The target is large ribosomal subunit protein uL22.

Target sequence: MVAKALARYIRISPRKTRLVANYVKGKRVGEALALLTNLNKRPCEFIEELLRSAISNAKRNPDIKEEELFISKLNVDGGPTLKRYRAGSMGRAMMIVHRTSHISIELDLISKPKSQISKEAGKETIGKKIRGRVFKKKTGRSK

Starting nanobody: QVQLVESGGGLVQPGRSLRLSCAASGYTIKFSEMAWYRQAPGKQRELVASIDYFRDTDYADSVKGRFTISRDNGKNTVYLQMNSLKPEDTAVYYCNVEYEDYWGQGTQVTVSS

Co-folded model of the target and the binder:
Amino acid sequence: MVAKALARYIRISPRKTRLVANYVKGKRVGEALALLTNLNKRPCEFIEELLRSAISNAKRNPDIKEEELFISKLNVDGGPTLKRYRAGSMGRAMMIVHRTSHISIELDLISKPKSQISKEAGKETIGKKIRGRVFKKKTGRSK
Amino acid sequence: QVQLVESGGGLVQPGRSLRLSCAASGYTIKFSEMAWYRQAPGKQRELVASIDYFRDTDYADSVKGRFTISRDNGKNTVYLQMNSLKPEDTAVYYCNVEYEDYWGQGTQVTVSS
């Protein structure tokens, strides 16, 4: 985890918000922002702004580039339900229910090819080797 | 080190206006529901107005149409515009982050002839 953003007691439905969260969880932040920006719904608007806050937090480290970030965790927990009574027409009380959510986003760096480069470079080197080049497969896989 | 600082209270004649401000430090209010409460002597603290992230507002019936809550997230500040003040509006007004235990010290509003 390289950055986190948390918001609590947000007046949006946890169920509706989880639907949005599931679509963007695990995606690169640029892709997630594009998806969220195209939807004109409250959960999308909120998650977009919370994601931008998390990206800003990550970029306080100048070595981190936005294109290297992905959403490693996006949790939507149910918060308290608020029940309000207001005077209705002709003196009747009407119950108004407000659902709330707690939302957290964690960002991490995409697995850099440096560590995975050895493993994935081995795979791509195998592909190039099939095209007749000298193969330098390291046996560093193990056990 | 969350600090909420209210200002703008004072003594005014009935029918006049005041604008309260609540500046937050050590806490970013952007995602929070913010509220104004008031407490008159001998009475319980009551909700006056609230505003959430989406800028949806709630008002106590006694202030609807006279008071307006607003927020400026860039200045980390919440406002309460109080128009057509009445003597029954006399109270200490508190800024609060709803559902958190962060309160200002309060600002006195006195409406008297």

Every structure and binding effect described here is computed rather than measured.

## Variant 1: K30Y, Y53R, Y99M, E100W

With K30Y, Y53R, Y99M and E100W, the nanobody ranks far worse than the starting design, which remains the reference. The substitutions span all three CDR loops, removing salt bridges to target E49 and R8 and the rings that lie against target F46, Y9 and L82. No reliable pose emerges, and the blame cannot be divided.

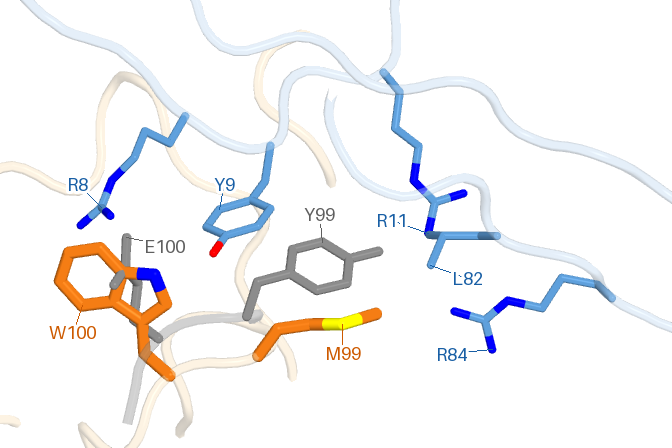
Y99M and E100W are laid onto the earlier pose, with old side chains gray, new ones orange and target residues, including R8, Y9 and L82, blue. Dashes in these pictures mark polar contacts in a single prediction; a bond that most other predictions lack is treated as absent in the text.

## Variant 2: Y53F, D58E, Y99F, E100Q

Predicted binding is improved by Y53F, D58E, Y99F and E100Q, and this variant becomes the reference. In CDR2, F53 keeps the packing against target F46 and E49. Binder E58 retains the salt bridge to target R11 and adds one to R84 and a hydrogen bond to H98, plausibly through its longer reach.

In CDR3, F99 extends its packing from target Y9 and L82 to P80 and T100, while binder Q100 trades the salt bridge with target R8 for contact with Y9. No single substitution can be credited.

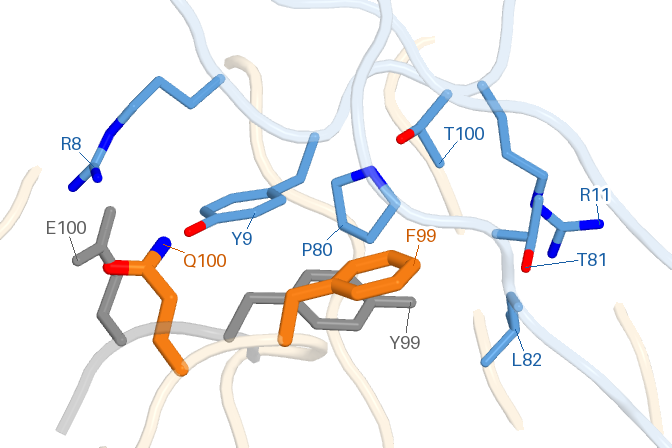
Y99F and E100Q appear with target R8, Y9, P80, L82 and T100.

## Variant 3: F31S, F54L

The pair F31S and F54L is computed to be very unfavorable and is dropped. In the reference, F31 of CDR1 sits against target A7 and the helix residues F46, E49, L50 and S53, while F54 of CDR2 covers target I12, R42, E45 and F46. The variant cannot be placed with confidence, perhaps because smaller side chains leave too much of this helix uncovered.

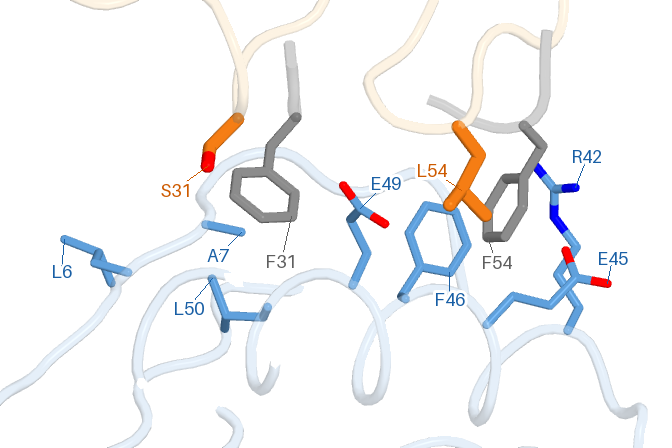
F31S and F54L are shown beside target A7, R42, F46 and L50.

## Variant 4: D56Y

D56Y ranks worse, so the reference keeps its aspartate. This CDR2 residue forms a salt bridge with target R42, whereas tyrosine finds no lasting contact. Losing the charge pair is the likely cost.

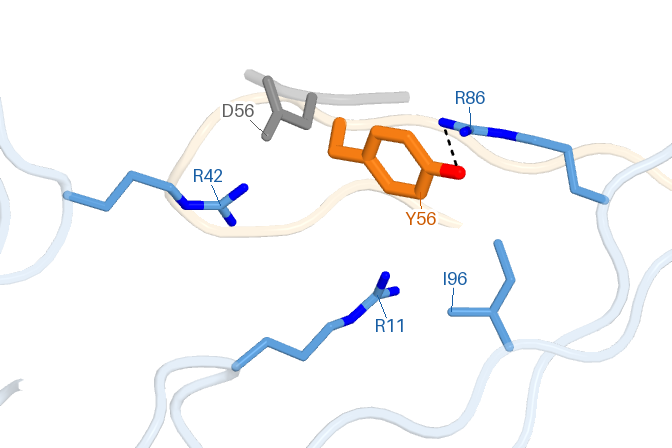
D56Y is drawn with target R11, R42, R86 and I96.

## Variant 5: F53R, D56E

Together, F53R and D56E are predicted to be very harmful, and neither is kept. Binder F53 rests on target F46 and E49, and binder D56 pairs with target R42. Since glutamate preserves the charge, the arginine is the likelier culprit, but there is no dependable pose to check this against.

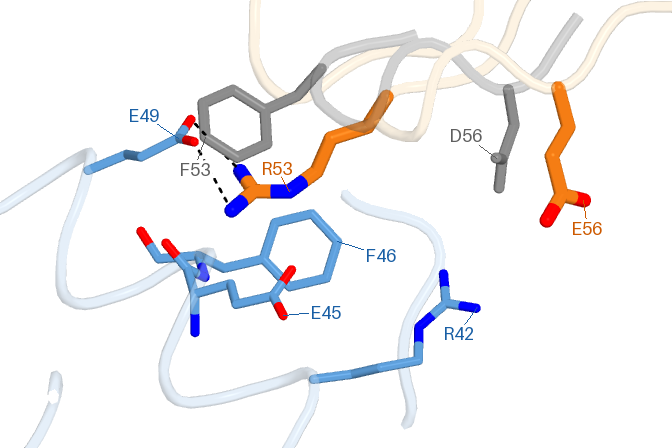
F53R and D56E appear near target R42, E45, F46 and E49.

## Variant 6: K30R, D52L, F53Y, E58D

Combining K30R, D52L, F53Y and E58D sharply reduces predicted binding, and the reference stands. Two substitutions restore starting residues, including the shorter acid in place of the one reaching target R84 and H98. The others alter the partner of target E49 and remove an acid that grazes target R11. The new contacts are too uncertain to show which change matters.

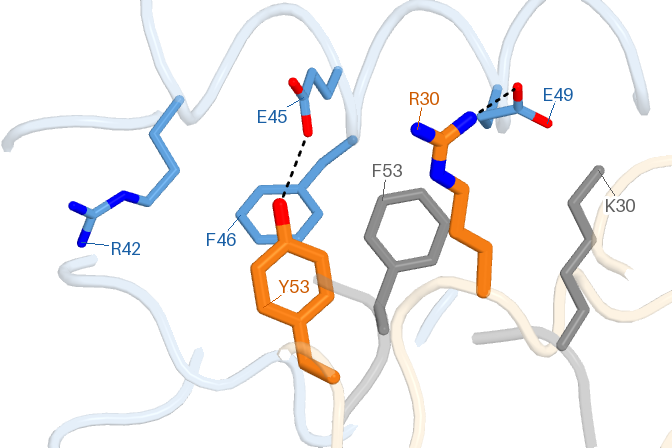
F53Y and K30R are shown with target R42, E45, F46 and E49.

## Variant 7: S32N, E98P

S32N with E98P is computed to be favorable, and both enter the reference. In CDR1, N32 makes a hydrogen bond to the backbone of target R8, where serine had no stable contact. In CDR3, P98 gives up a salt bridge to target R84 and only brushes that residue. Binder F54 also loses target F46, and binder F99 loses target T100. The new bond or a stiffer loop may outweigh these losses, though neither substitution is tested alone.

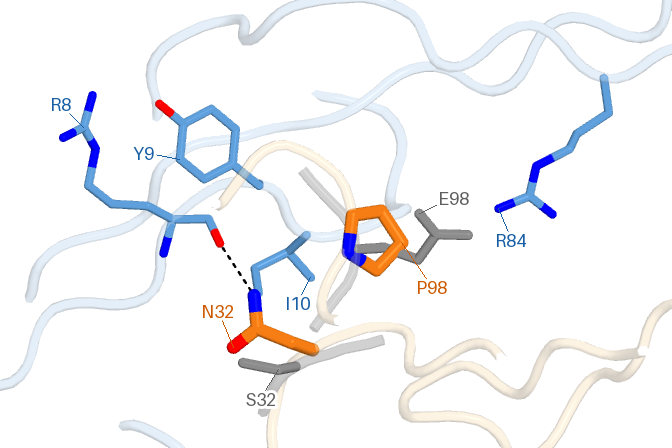
E98P and S32N are drawn beside target R8, Y9, I10 and R84.

## Variant 8: F31H

On its own, F31H ranks far worse and is discarded. Phenylalanine here packs against target A7, F46, E49, L50 and S53, and histidine yields no trustworthy pose. A smaller, more polar ring appears poorly suited to this largely hydrophobic patch.

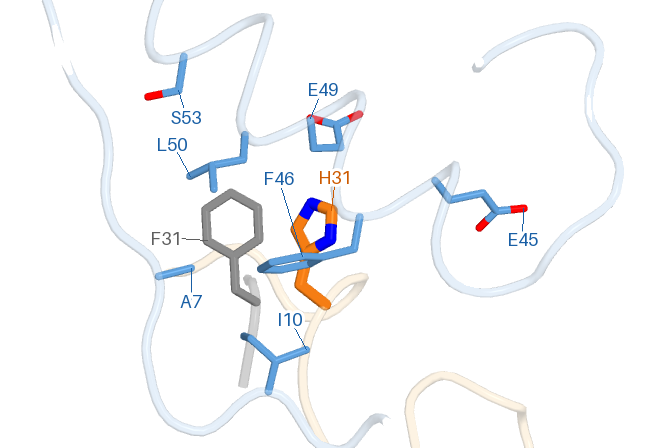
F31H is shown among target A7, F46, E49, L50 and S53.

## Variant 9: M34I

The substitution M34I is predicted to be helpful and is carried forward. Neither residue at this CDR1 position makes persistent contact with the target, so the contacts do not explain the gain. Isoleucine may support the loop from within the nanobody.

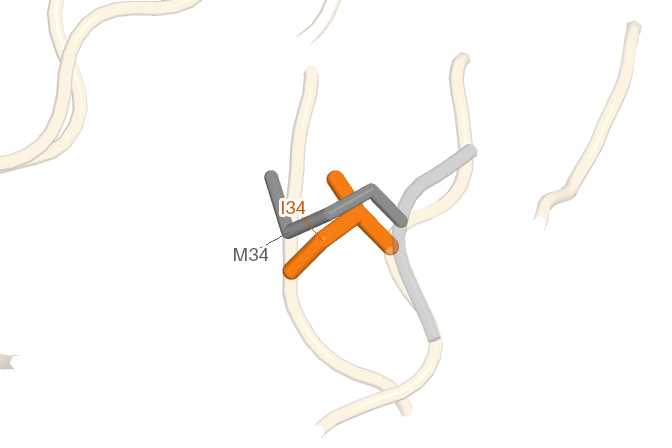
M34I appears alone, with no target residue close enough to draw.

## Variant 10: F53M, F54K, F99I, Q100A

Predicted binding is greatly reduced by F53M, F54K, F99I and Q100A, leaving the reference as it is. The two CDR2 rings cover target I12 and the helix from R42 to E49, while the CDR3 pair covers target Y9 and P80 to L82. The variant has no reliable placement, possibly because both patches are disturbed at once.

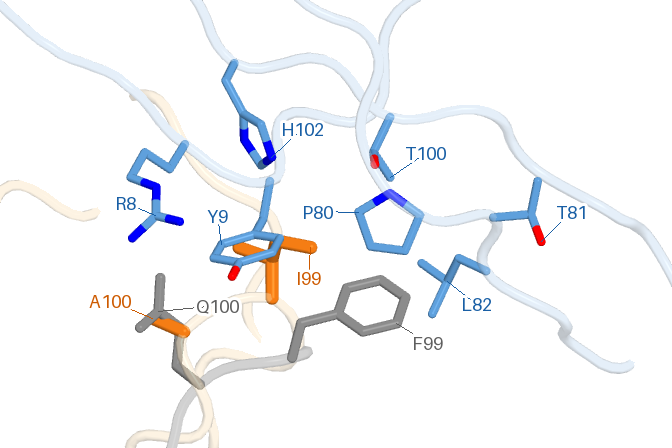
F99I and Q100A are laid onto the earlier pose beside target Y9, P80, T81 and L82.

## Variant 11: Y27Q, N32M, E33V, F53I

The set Y27Q, N32M, E33V and F53I is computed to be strongly unfavorable and is not retained. Binder Y27 has no regular target partner, but the other substitutions remove the amide bonded to the backbone of target R8, the acid bridging R11 and R84, and a ring on the helix. Hydrophobic side chains cannot replace those polar bonds, a plausible cost, although the resulting pose is uncertain.

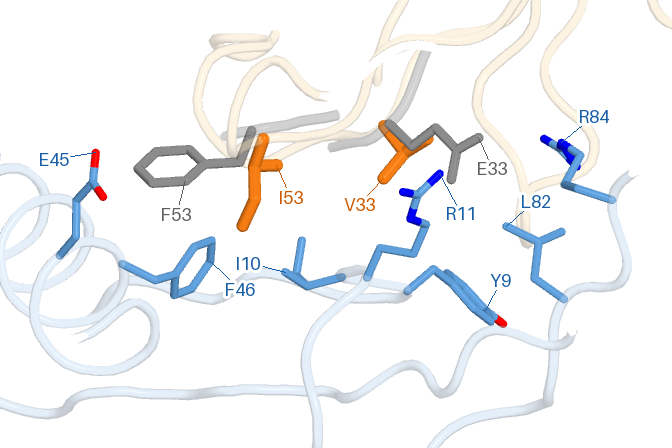
F53I and E33V are overlaid on the earlier pose with target R11, E45, F46 and R84.

## Variant 12: F99W

F99W ranks far worse, and phenylalanine stays. Tryptophan touches the same target residues, Y9, P80, T81 and L82, while neighboring binder P98 loses its packing on target L82. The larger ring may displace CDR3, but the contacts explain little of so large a drop.

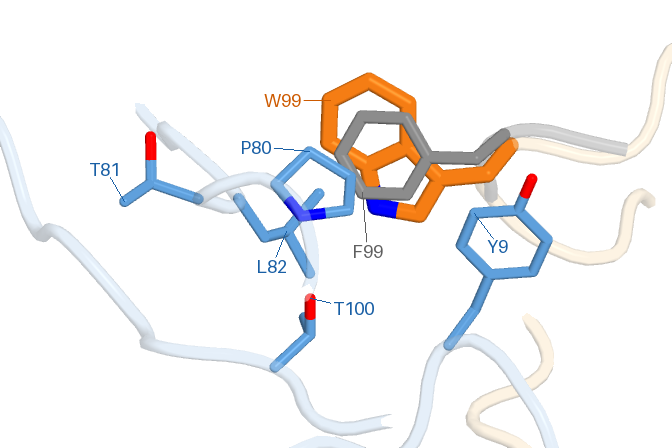
F99W is drawn against target Y9, P80, T81 and L82.

## Variant 13: F53H, F99P

F53H plus F99P is predicted to be highly harmful and is set aside. One substitution puts a polar ring where phenylalanine meets target E45, F46 and E49. The other removes the ring on target Y9 and P80 to L82 and creates consecutive prolines in CDR3. Either could account for the lack of a convincing pose.

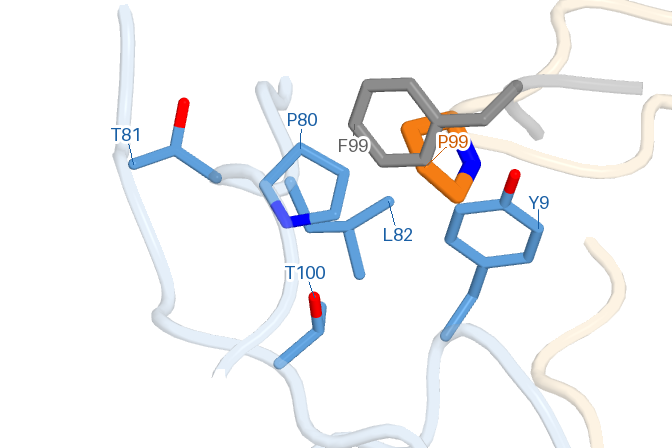
F99P appears with target Y9, P80, T81 and L82.

## Variant 14: F31Y, F53M

With F31Y and F53M, predicted binding is much reduced, so both phenylalanines remain. In the reference, both rings touch target F46 and E49. A hydroxyl may fit poorly near target A7 and L50, and methionine may cover less of the helix, but the modelled placement is too uncertain to tell.

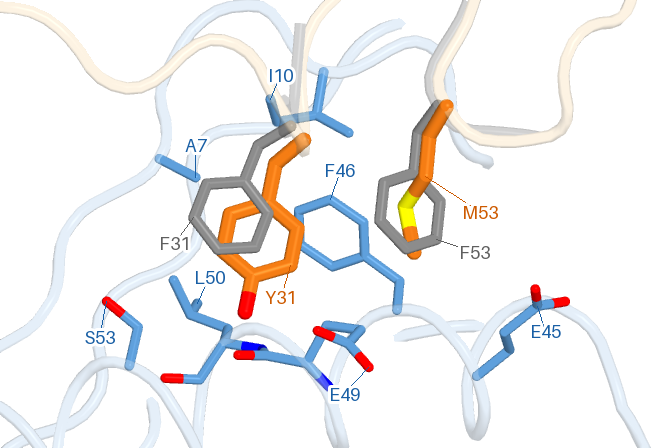
F31Y and F53M are laid onto the earlier pose near target A7, F46, E49 and L50.

## Variant 15: Y27H, F53M

The variant carrying Y27H and F53M ranks far worse and is dropped. Binder position 27 has no consistent target contact before or after. Binder M53 keeps target F46 but loses E45 and E49, and binder Q100 loses target Y9. This suggests that a broad ring serves better at position 53, though an indirect effect of Y27H is possible.

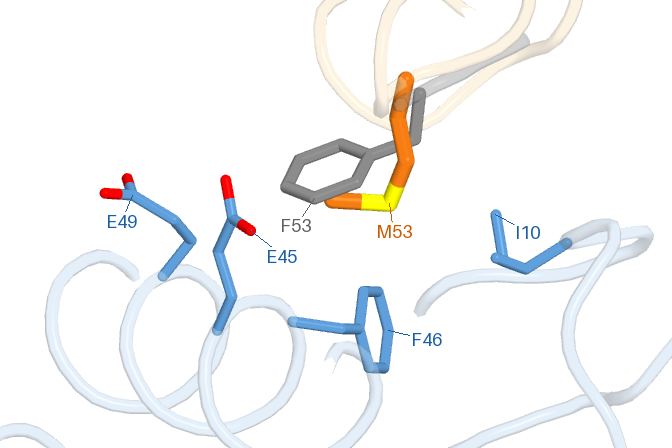
F53M is shown with target I10, E45, F46 and E49.

## Variant 16: F99E

F99E is computed to be very unfavorable and is not adopted. It replaces the ring lying on target Y9, P80, T81 and L82 with a carboxylate, and no credible pose results. Burying a charge against this uncharged patch is probably costly.

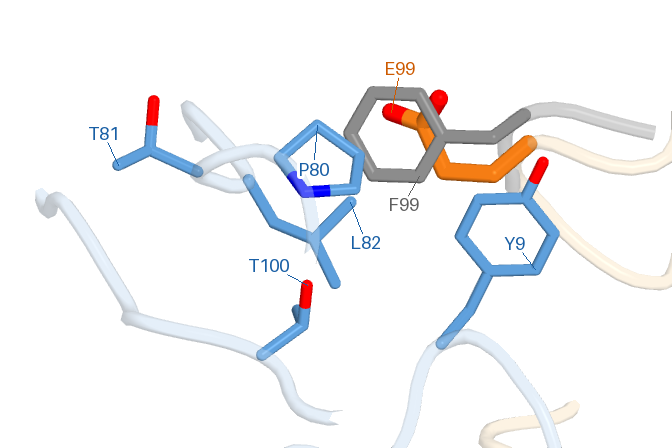
F99E is drawn beside target Y9, P80, T81 and L82.

## Variant 17: P98R, Q100E

P98R and Q100E together are predicted to be very harmful, so the reference is retained. Binder E100 gains a salt bridge to target R8 while still touching Y9. However, binder R98 replaces a proline resting on target L82 and brings positive charge close to target R11 and R84. Binder N32 loses its hydrogen bond, and binder E33 loses its packing on target R11 and its bridge to R84. Repulsion and these losses seem to outweigh the added charge pair.

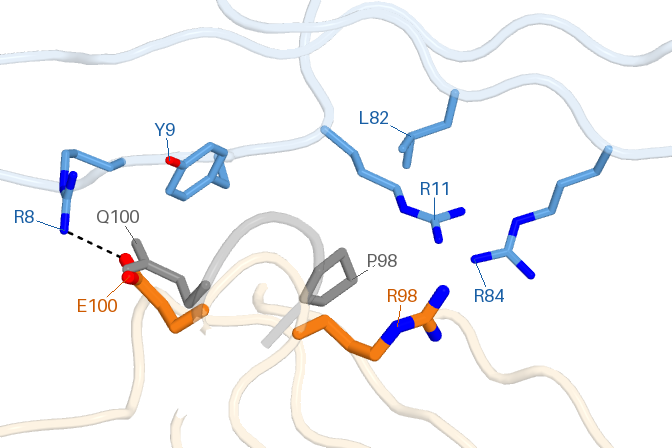
P98R and Q100E appear among target R8, Y9, R11, L82 and R84.

## Variant 18: F31W, N32Q, F54N, D56E

F31W, N32Q, F54N and D56E greatly reduce predicted binding, and none is kept. They enlarge one ring on the target helix, remove another, and lengthen the side chains that meet target R42 and the backbone of R8. Without a dependable pose, their effects cannot be separated.

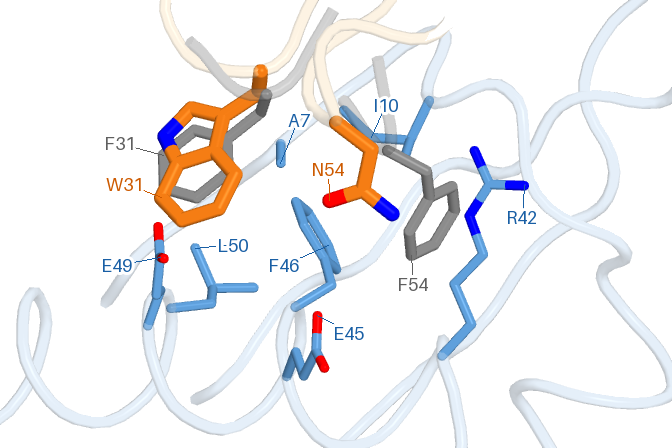
F31W and F54N are shown with target A7, R42, E45, F46 and L50.

## The resulting design

The best design is variant 9, which carries S32N, M34I, Y53F, D58E, E98P, Y99F and E100Q. It ranks far better than the start, and its interface is predicted with confidence.

Final sequence: QVQLVESGGGLVQPGRSLRLSCAASGYTIKFNEIAWYRQAPGKQRELVASIDFFRDTEYADSVKGRFTISRDNGKNTVYLQMNSLKPEDTAVYYCNVPFQDYWGQGTQVTVSS

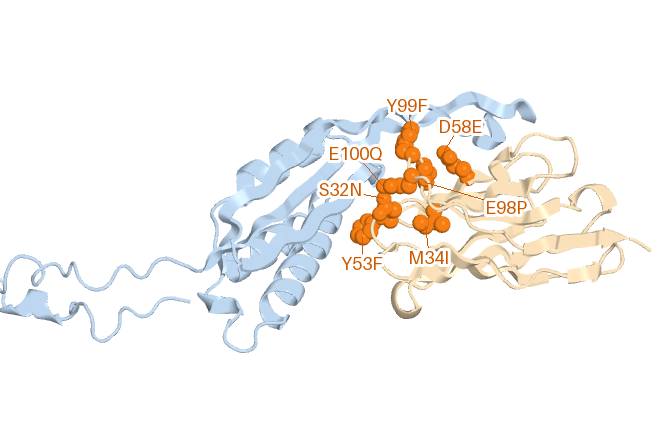
The whole complex shows the target in pale blue and the binder in pale orange, with side chains that differ from the start as orange spheres.

## What the target wants from a binder

The predictions favor phenylalanines on two surfaces. Binder F31, F53 and F54 cover the target helix around F46, and binder F99 lies on target Y9 and P80 to L82. The evidence is firmest at positions 31 and 99, where F31H, F99W and F99E are each very unfavorable alone. Support for F53 and F54 comes only from combined substitutions.

They also favor acids facing the target's arginines: binder E33 and E58 with target R11 and R84, binder D52 with target R11, and binder D56 with target R42. Of these, only D56 is tested alone. Binder K30 supplies the opposite charge for target E49.

Around these contacts, the favored design has N32 bonding to the target backbone, I34 without a steady target contact, and P98 and Q100 resting on target L82 and Y9. The predictions argue against resizing the phenylalanines or making them polar, removing the acid at binder position 56, and placing positive charge near target R11 and R84.